A binder at this site has to cover hydrophobic side chains on strands and helices while also accommodating the many acidic groups around them, which are costly to bury without a polar partner. The target is a DUF4265 domain-containing protein from Caldilineae, possibly just one domain of it, and the binder is a nanobody. All structures and binding effects here are predictions rather than measurements, and they may be mistaken.

Target sequence: MSANAPENVHFKLTDDLWEAMAPLEGAAVTSLVIWDSSLVDESLEGPITDETRVYVDFELYLEDHILLELYGAAVLPDENSEALVGLDAIGEALSALAAEGAVIQEICADQEEGMVLVLTSESGASLFVAVTAWLQTTWDTLPEDEL

Starting nanobody: QVQLVESGGGLVQAGDSLRLSCAASGRTFSGNYMGWFRQALGKEREFVAVINLNSGDTYYTDSVKGRFTISRDNAKNTVYLQMNSLKPEDTAVYYCARNNGFVITPDGLRPIFGYWGQGTQVTVSS

Folding the sequences together gives this model.
């Protein structure tokens, strides 16, 4: 994933975009990758370290070769909770979800029209992913098959 | 944001030693792994060695265990690959790499290497 978000990313989940994305509800997450956030400016907040990190970029590899690229995303354990802080906490939560098979349960908008993904496991555990920007594209190769 | 510059490659004879260096510059947010990969002519790039910059833990591909040693100098932001008992089969372009992402697995985070140097040629004559 590049250091900057692509020019054609979405920032607001409008009614039209929601209608286009709604069919992804129920899609299985085949693979999940996190990257350094391309939207975070360290100069404003002091150093961002593994222990202070809140925002990451995501790649959600979905069935049918669909790829969701999420930029500046925060992970929340509950709809009304604060975001997880630190790569250890974020990674542990995502790994626990992946261990049980993750699906996109819901795609919704927050009060600022930002996209929120609700990811759920077969056991009913959920994580809320609050996204600054995103892009839907396609994948050819799963990340597990690369070096 | 991260630049990696390899040095130390060259032409040597089988049985010789060679030490590669990789100087890293620029900011990194979560790249705690650095390593070496190599690509021989006509082959796919392959993993050679990796070090966790925080813990010092090291990992090697089987064909180099006992002959190659990866090490770090955090003060100089540099990693090294000491290559002993070189064989013609070690001939390749050697690339330094640093992680910028992770695959999420049920067992934890697996590093993905997104920062790469331009490579340095190592040629071992028989």
């Amino acid at each position: 994933m590049s250091a900057n978000a692509p020019e054609n990313v979405h920032f607001k989940l409008t009614d039209d975009l929601w209608e286009a994305m709604a069919p992804l509800e129920g899609a299985a997450v085949t693979s999940l990758v996190i990257w350094d956030s391309s939207l975070v400016d360290e100069s404003l907040e002091g150093p961002i370290t593994d222990e202070t990190r809140v925002y990451v970029d995501f790649e959600l590899y979905l069935e049918d070769h669909i790829l969701l690229e999420l930029y500046g995303a925060a992970v929340l354990p509950d709809e009304n909770s604060e975001a997880l802080v630190g790569l250890d906490a974020i990674g542990e939560a995502l790994s626990a979800l992946a261990a049980e098979g993750a699906v996109i349960q819901e795609i919704c908008a927050d009060q600022e029209e930002g996209m929120v993904l609700v990811l759920t496991s077969e056991s009913g555990a959920s994580l809320f992913v609050a996204v600054t920007a995103w892009l839907q594209t396609t994948w050819d190769t799963l990340p597990e098959d690369e070096l | 944001q991260v630049q990696l510059v390899e040095s130390g490659g060259g032409l040597v004879q089988a049985g010789d030693s060679l030490r590669l260096s990789c100087a890293a510059s620029g900011r990194t947010f979560s790249g705690n792994y650095m390593g070496w990969f190599r690509q021989a002519l006509g082959k796919e790039r392959e993993f050679v060695a990796v070090i966790n910059l925080n813990s010092g833990d090291t990992y090697y591909t089987d064909s180099v265990k006992g002959r190659f040693t990866i090490s770090r100098d955090n003060a100089k932001n540099t990693v090294y690959l000491q290559m002993n008992s070189l064989k013609p089969e070690d001939t390749a372009v050697y690339y330094c790499a640093r992680n910028n992402g992770f695959v999420i697995t049920p067992d934890g985070l697996r590093p993905i290497f997104g920062y790469w140097g331009q490579g340095t040629q190592v040629t071992v004559s028989s």

Numbering is sequential along each chain, not by an antibody scheme. At the start, the binder's CDR3 loop pairs backbone to backbone with target Leu32, Ile34 and Asp36. Each mutant is made from the best binder so far, the baseline, and compared with it.

The first mutant combines N100R, F102Y and V103R. Asn100 rests on target Trp35, Phe102 on target Leu87, and Val103 on target Pro143 and Glu144. The modelled interaction gets stronger, and this becomes the baseline. Arg100 and Tyr102 keep their predecessors' contacts, while Arg103 lies against target Val33 and Pro143 and forms a salt bridge with Asp145. Binder Phe47, Val50 and Tyr59 also reach target Leu147. The charge pairing plausibly helps, though no mutation is tested alone.

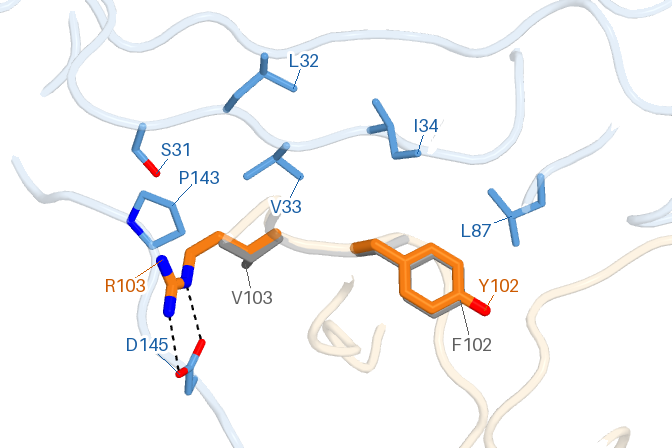
V103R and F102Y near target Val33, Leu87 and Asp145, with old side chains gray, new ones orange and target residues blue. In every panel, a dashed line is a polar contact in that particular model; the text follows the consensus of the predictions, so the two can differ.

Next come Y102M, R103V, R110E and Y115P. Tyr102 touches target Ile34 and Leu87, both arginines meet target Asp145, and Tyr115 hydrogen-bonds to target Asp36. This mutant is far inferior by the score. It has no reliable pose, but removing positive charges and adding a carboxylate beside an acidic loop is a likely cost.

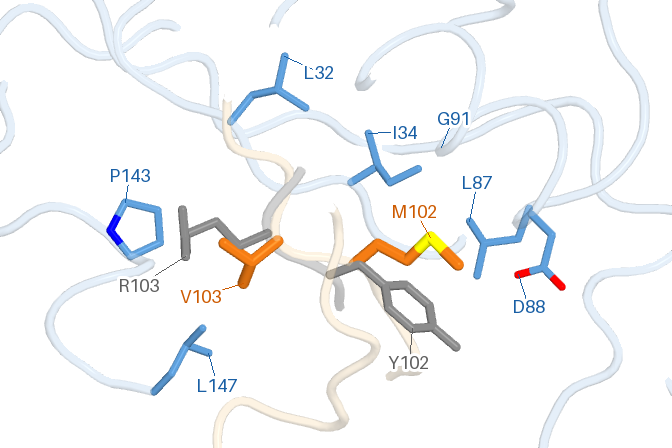
R103V and Y102M with target Ile34, Leu87 and Pro143.

Y59W, G101D and F113W replace two aromatics lying on target Leu147 and a glycine that grazes target Ile34 and Trp35. The modelled interaction gets much weaker. The binder cannot be placed with confidence; perhaps aspartate crowds the paired strands, or the tryptophans are too large.

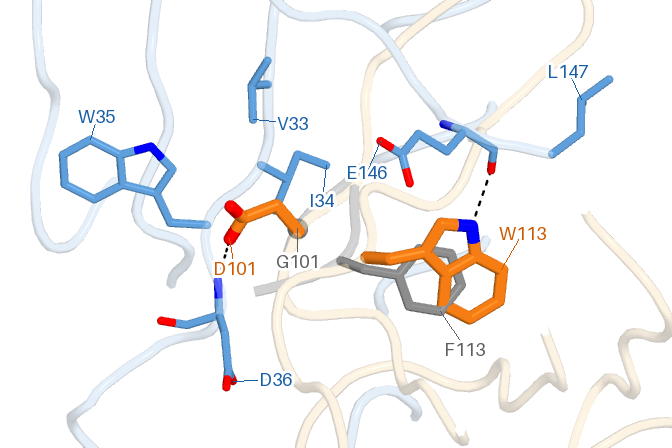
F113W and G101D with target Ile34, Trp35, Glu146 and Leu147.

N32S changes a CDR1 residue that only brushes target Asp50, and R100N reverts the residue on target Trp35. The pair is superior by the score and is carried forward. Asn100 keeps the same contacts, while binder Ser32, Asn54 and Tyr102 all gain hydrogen bonds to target Asp88. Satisfying that carboxylate may outweigh some packing lost elsewhere.

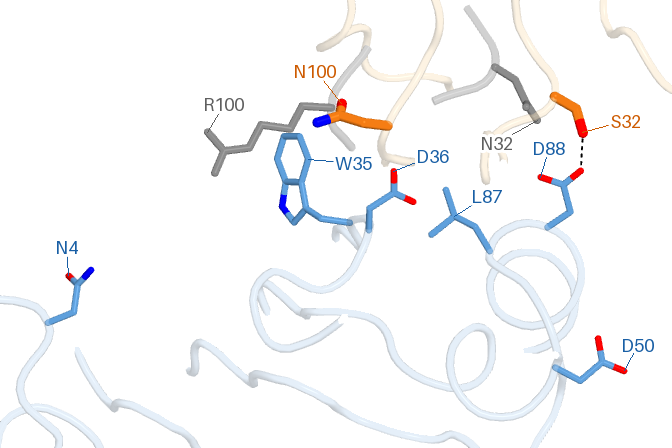
R100N and N32S with target Trp35, Asp50 and Asp88.

The next mutant carries F29S, N100R, L109P and I112L. Phe29 has no consistent partner, Asn100 and Ile112 both touch target Trp35, and Leu109 lies on target Gly91 and Glu92. The modelled interaction strengthens, so all four mutations join the baseline. Ser29 meets target Asp50 and hydrogen-bonds to Arg53, Arg100 adds packing against target Met1 and Asp36, and Leu112 adds target Val33. Pro109 keeps the helix contacts. The broader coverage probably offsets the lost hydrogen bonds from binder Asn54 and Gly108, but the credit cannot be divided.

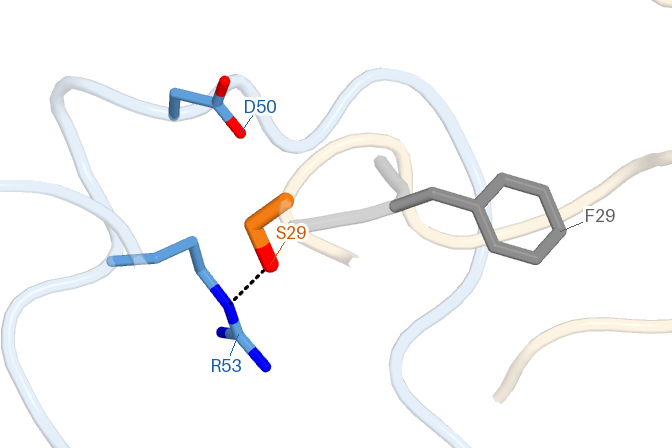
F29S with target Asp50 and Arg53, the old binder overlaid on the new pose.

R100G and Y102W alter the arginine covering target Met1, Trp35 and Asp36 and the tyrosine bonded to target Asp88. By the score, the result is inferior. Both positions retain their backbone pairing, but glycine gives up the packing, and tryptophan hydrogen-bonds to the backbone of target Leu87 instead of to Asp88. Either loss could be responsible.

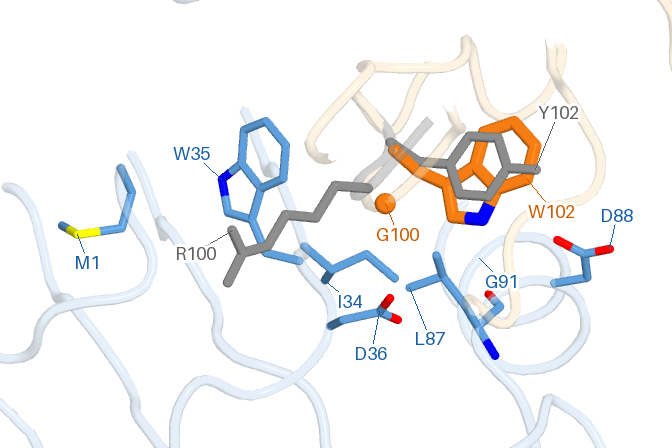
Y102W and R100G with target Trp35, Asp36, Leu87 and Asp88.

S29K and R103H replace the partners of target Arg53 and Asp145, respectively. The modelled interaction is essentially unchanged, and the baseline stays. Lys29 hardly reaches Arg53, while His103 hydrogen-bonds to target Ser31 and Asp145, and binder Ser30 gains a bond to target Asp36. Hydrogen bonding may therefore substitute for the salt bridge, although opposing effects could be cancelling.

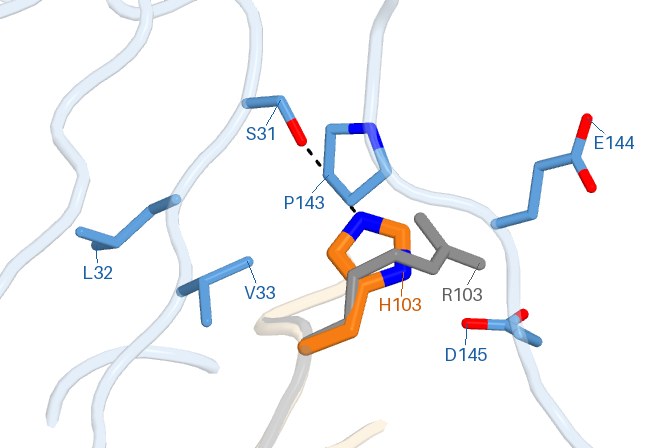
R103H with target Ser31, Val33, Pro143 and Asp145.

S29T, S30Y, R100G and Y102K span two loops. Ser29 bonds to target Arg53, Ser30 skims target Asp36 and Leu87, and Arg100 and Tyr102 pair with the target strand. The mutant proves greatly inferior by the score. It docks differently: Thr29 takes over the backbone pairing with target Ile34, Lys102 moves to target Trp35, and Gly100 bonds to target Tyr61. This suggests that the original side chains help hold CDR3 in register.

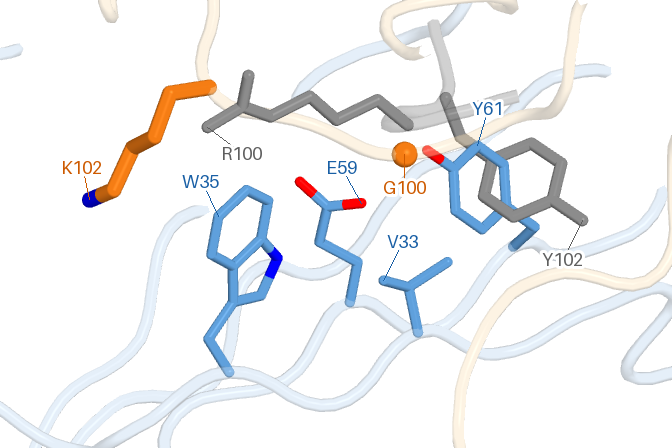
Y102K and R100G with target Trp35 and Tyr61, the old binder overlaid on the new pose.

N54K changes a CDR2 residue now only just touching target Asp88, and F113R changes the ring against target Glu146 and Leu147. A much weaker modelled interaction follows. Yet Lys54 forms salt bridges with target Asp50 and Asp88, and Arg113 keeps the old contacts, while binder Phe37 replaces Val50 against target Leu147. The contacts do not explain the drop, though arginine may be a poorer cover for leucine than phenylalanine is.

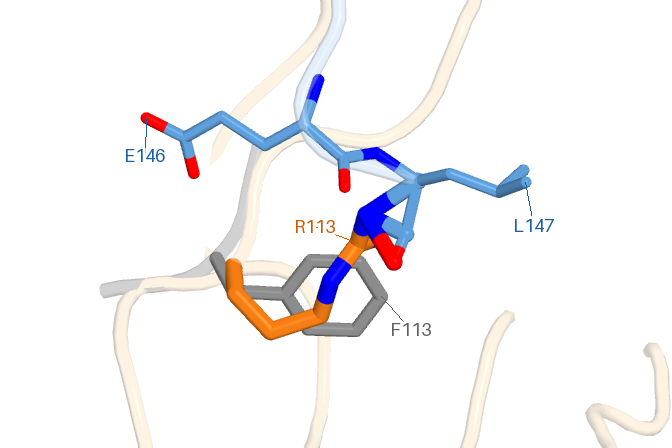
F113R with target Glu146 and Leu147.

Another mutant joins S29E, G101S, Y102F and L112Y. Ser29 and Tyr102 hydrogen-bond to target Arg53 and Asp88, Gly101 grazes the strand, and Leu112 covers target Val33, Trp35 and Glu146. The modelled interaction weakens sharply. Glu29 finds no lasting partner, Ser101 touches Trp35, and Tyr112 leaves the strand for target Pro143. Target Asp88 loses its bonds to binder positions 102 and 32, so the missing hydroxyl is one likely cause, alongside the displaced packing.

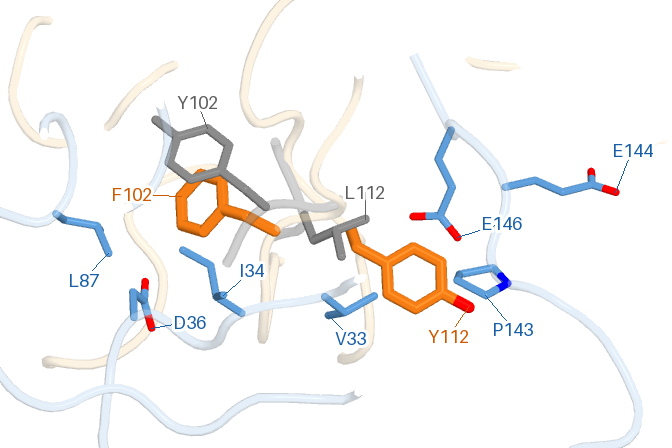
Y102F and L112Y with target Val33, Leu87, Pro143 and Glu146.

R27E, T28Y, T105L and P106Y come together. Arg27 sits near the like charge of target Arg53, Thr28 skims the target loop around Thr49, Thr105 has a backbone hydrogen bond with target Ser95, and Pro106 rests on target Ala98 and Ala99. The score rates this mutant far inferior. No dependable pose emerges; any relief of charge repulsion may be overwhelmed by bulkier residues against the helix.

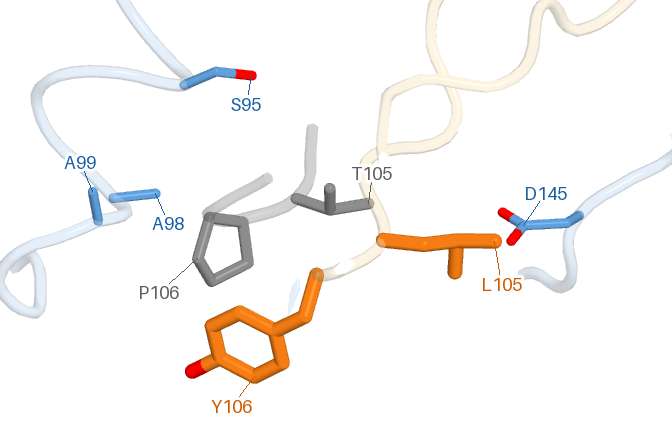
P106Y and T105L with target Ser95, Ala98 and Ala99, the mutant overlaid on the baseline pose.

I104Y, P109S and P111W affect the isoleucine nestled among target Leu32, Ile34 and Leu94, the proline on target Gly91 and Glu92, and the proline on target Leu147. The modelled interaction becomes far weaker. Placement is uncertain, but tyrosine may not fit between strand and helix, and losing the prolines may loosen CDR3.

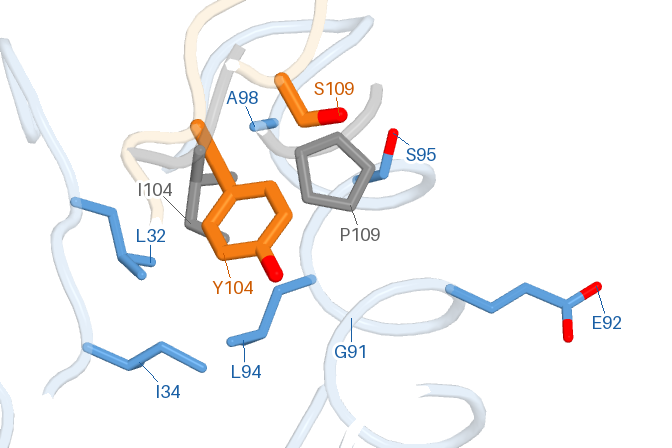
I104Y and P109S with target Leu32, Ile34, Gly91 and Leu94.

In the mutant with S29H, S30D, L112I and F113H, the original serines lie by target Arg53 and Asp36, Leu112 on target Val33 and Trp35, and Phe113 on target Glu146 and Leu147. It is inferior by the score, and by a wide margin. His29 loses the Arg53 bond, and Asp30 gains a salt bridge to Arg53 but approaches the negative Asp36. Ile112 preserves its contacts, while His113 adds a hydrogen bond to Glu146 and releases Leu147. Repulsion and lost hydrophobic cover may outweigh the polar gains.

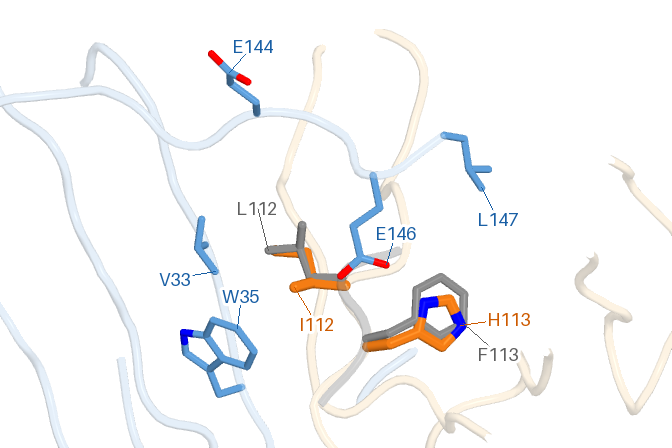
L112I and F113H with target Val33, Trp35, Glu146 and Leu147.

G101N, P106I and G108Q replace the glycine beside target Ile34 and Trp35, the proline on target Ala98 and Ala99, and the glycine near target Ser95. Here the modelled interaction weakens greatly. Without a trustworthy pose the cause is unclear, though glycine and proline may support a loop shape that the replacements disfavor.

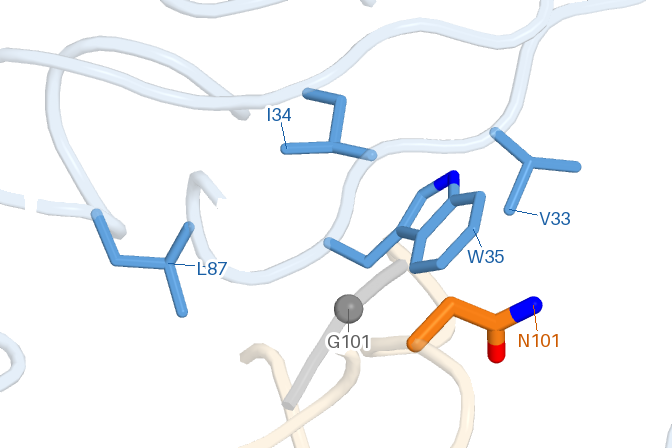
G101N with target Val33, Ile34, Trp35 and Leu87.

T28V, Y102H and L112P change a light contact near target Thr49, the ring against target Ile34, Leu87 and Asp88, and the leucine over target Val33 and Trp35. This combination is far inferior by the score. Its contacts cannot be assigned reliably, but histidine may fall short of Asp88, and proline may distort the loop.

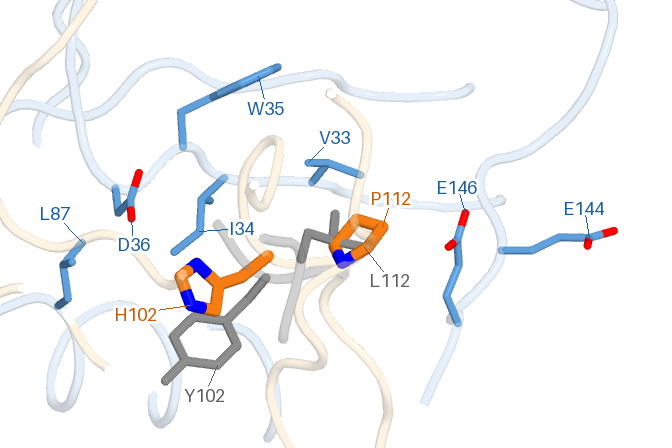
Y102H and L112P with target Val33, Ile34, Trp35 and Leu87.

The best design is the fifth mutant, which differs from the start by F29S, N32S, N100R, F102Y, V103R, L109P and I112L. It is far superior to the start by the score, and its interface is predicted with confidence.

Final nanobody: QVQLVESGGGLVQAGDSLRLSCAASGRTSSGSYMGWFRQALGKEREFVAVINLNSGDTYYTDSVKGRFTISRDNAKNTVYLQMNSLKPEDTAVYYCARNRGYRITPDGPRPLFGYWGQGTQVTVSS

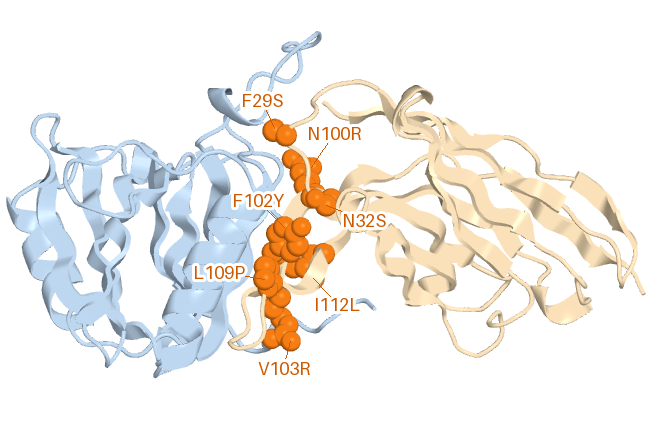
The final complex, with the target pale blue, the binder pale orange and side chains that differ from the start as orange spheres.

The predictions favor a CDR3 whose backbone at 100, 102 and 104 pairs with target Asp36, Ile34 and Leu32. Side-chain preferences are inferences, since every mutant changes several positions. On the binder, they point to arginine or asparagine at 100 over target Trp35, Tyr102 and Ser32 as hydrogen-bond donors to target Asp88, arginine or perhaps histidine at 103 facing target Asp145, and serine at 29 by target Arg53. Hydrophobic cover comes from Ile104 between strand and helix, an aliphatic residue at 112 on target Val33 and Trp35, and Phe113 on target Leu147. The predictions disfavor combinations that replace the glycines and prolines of CDR3, enlarge 104 or 112, or make 113 polar, even when a new salt bridge appears elsewhere.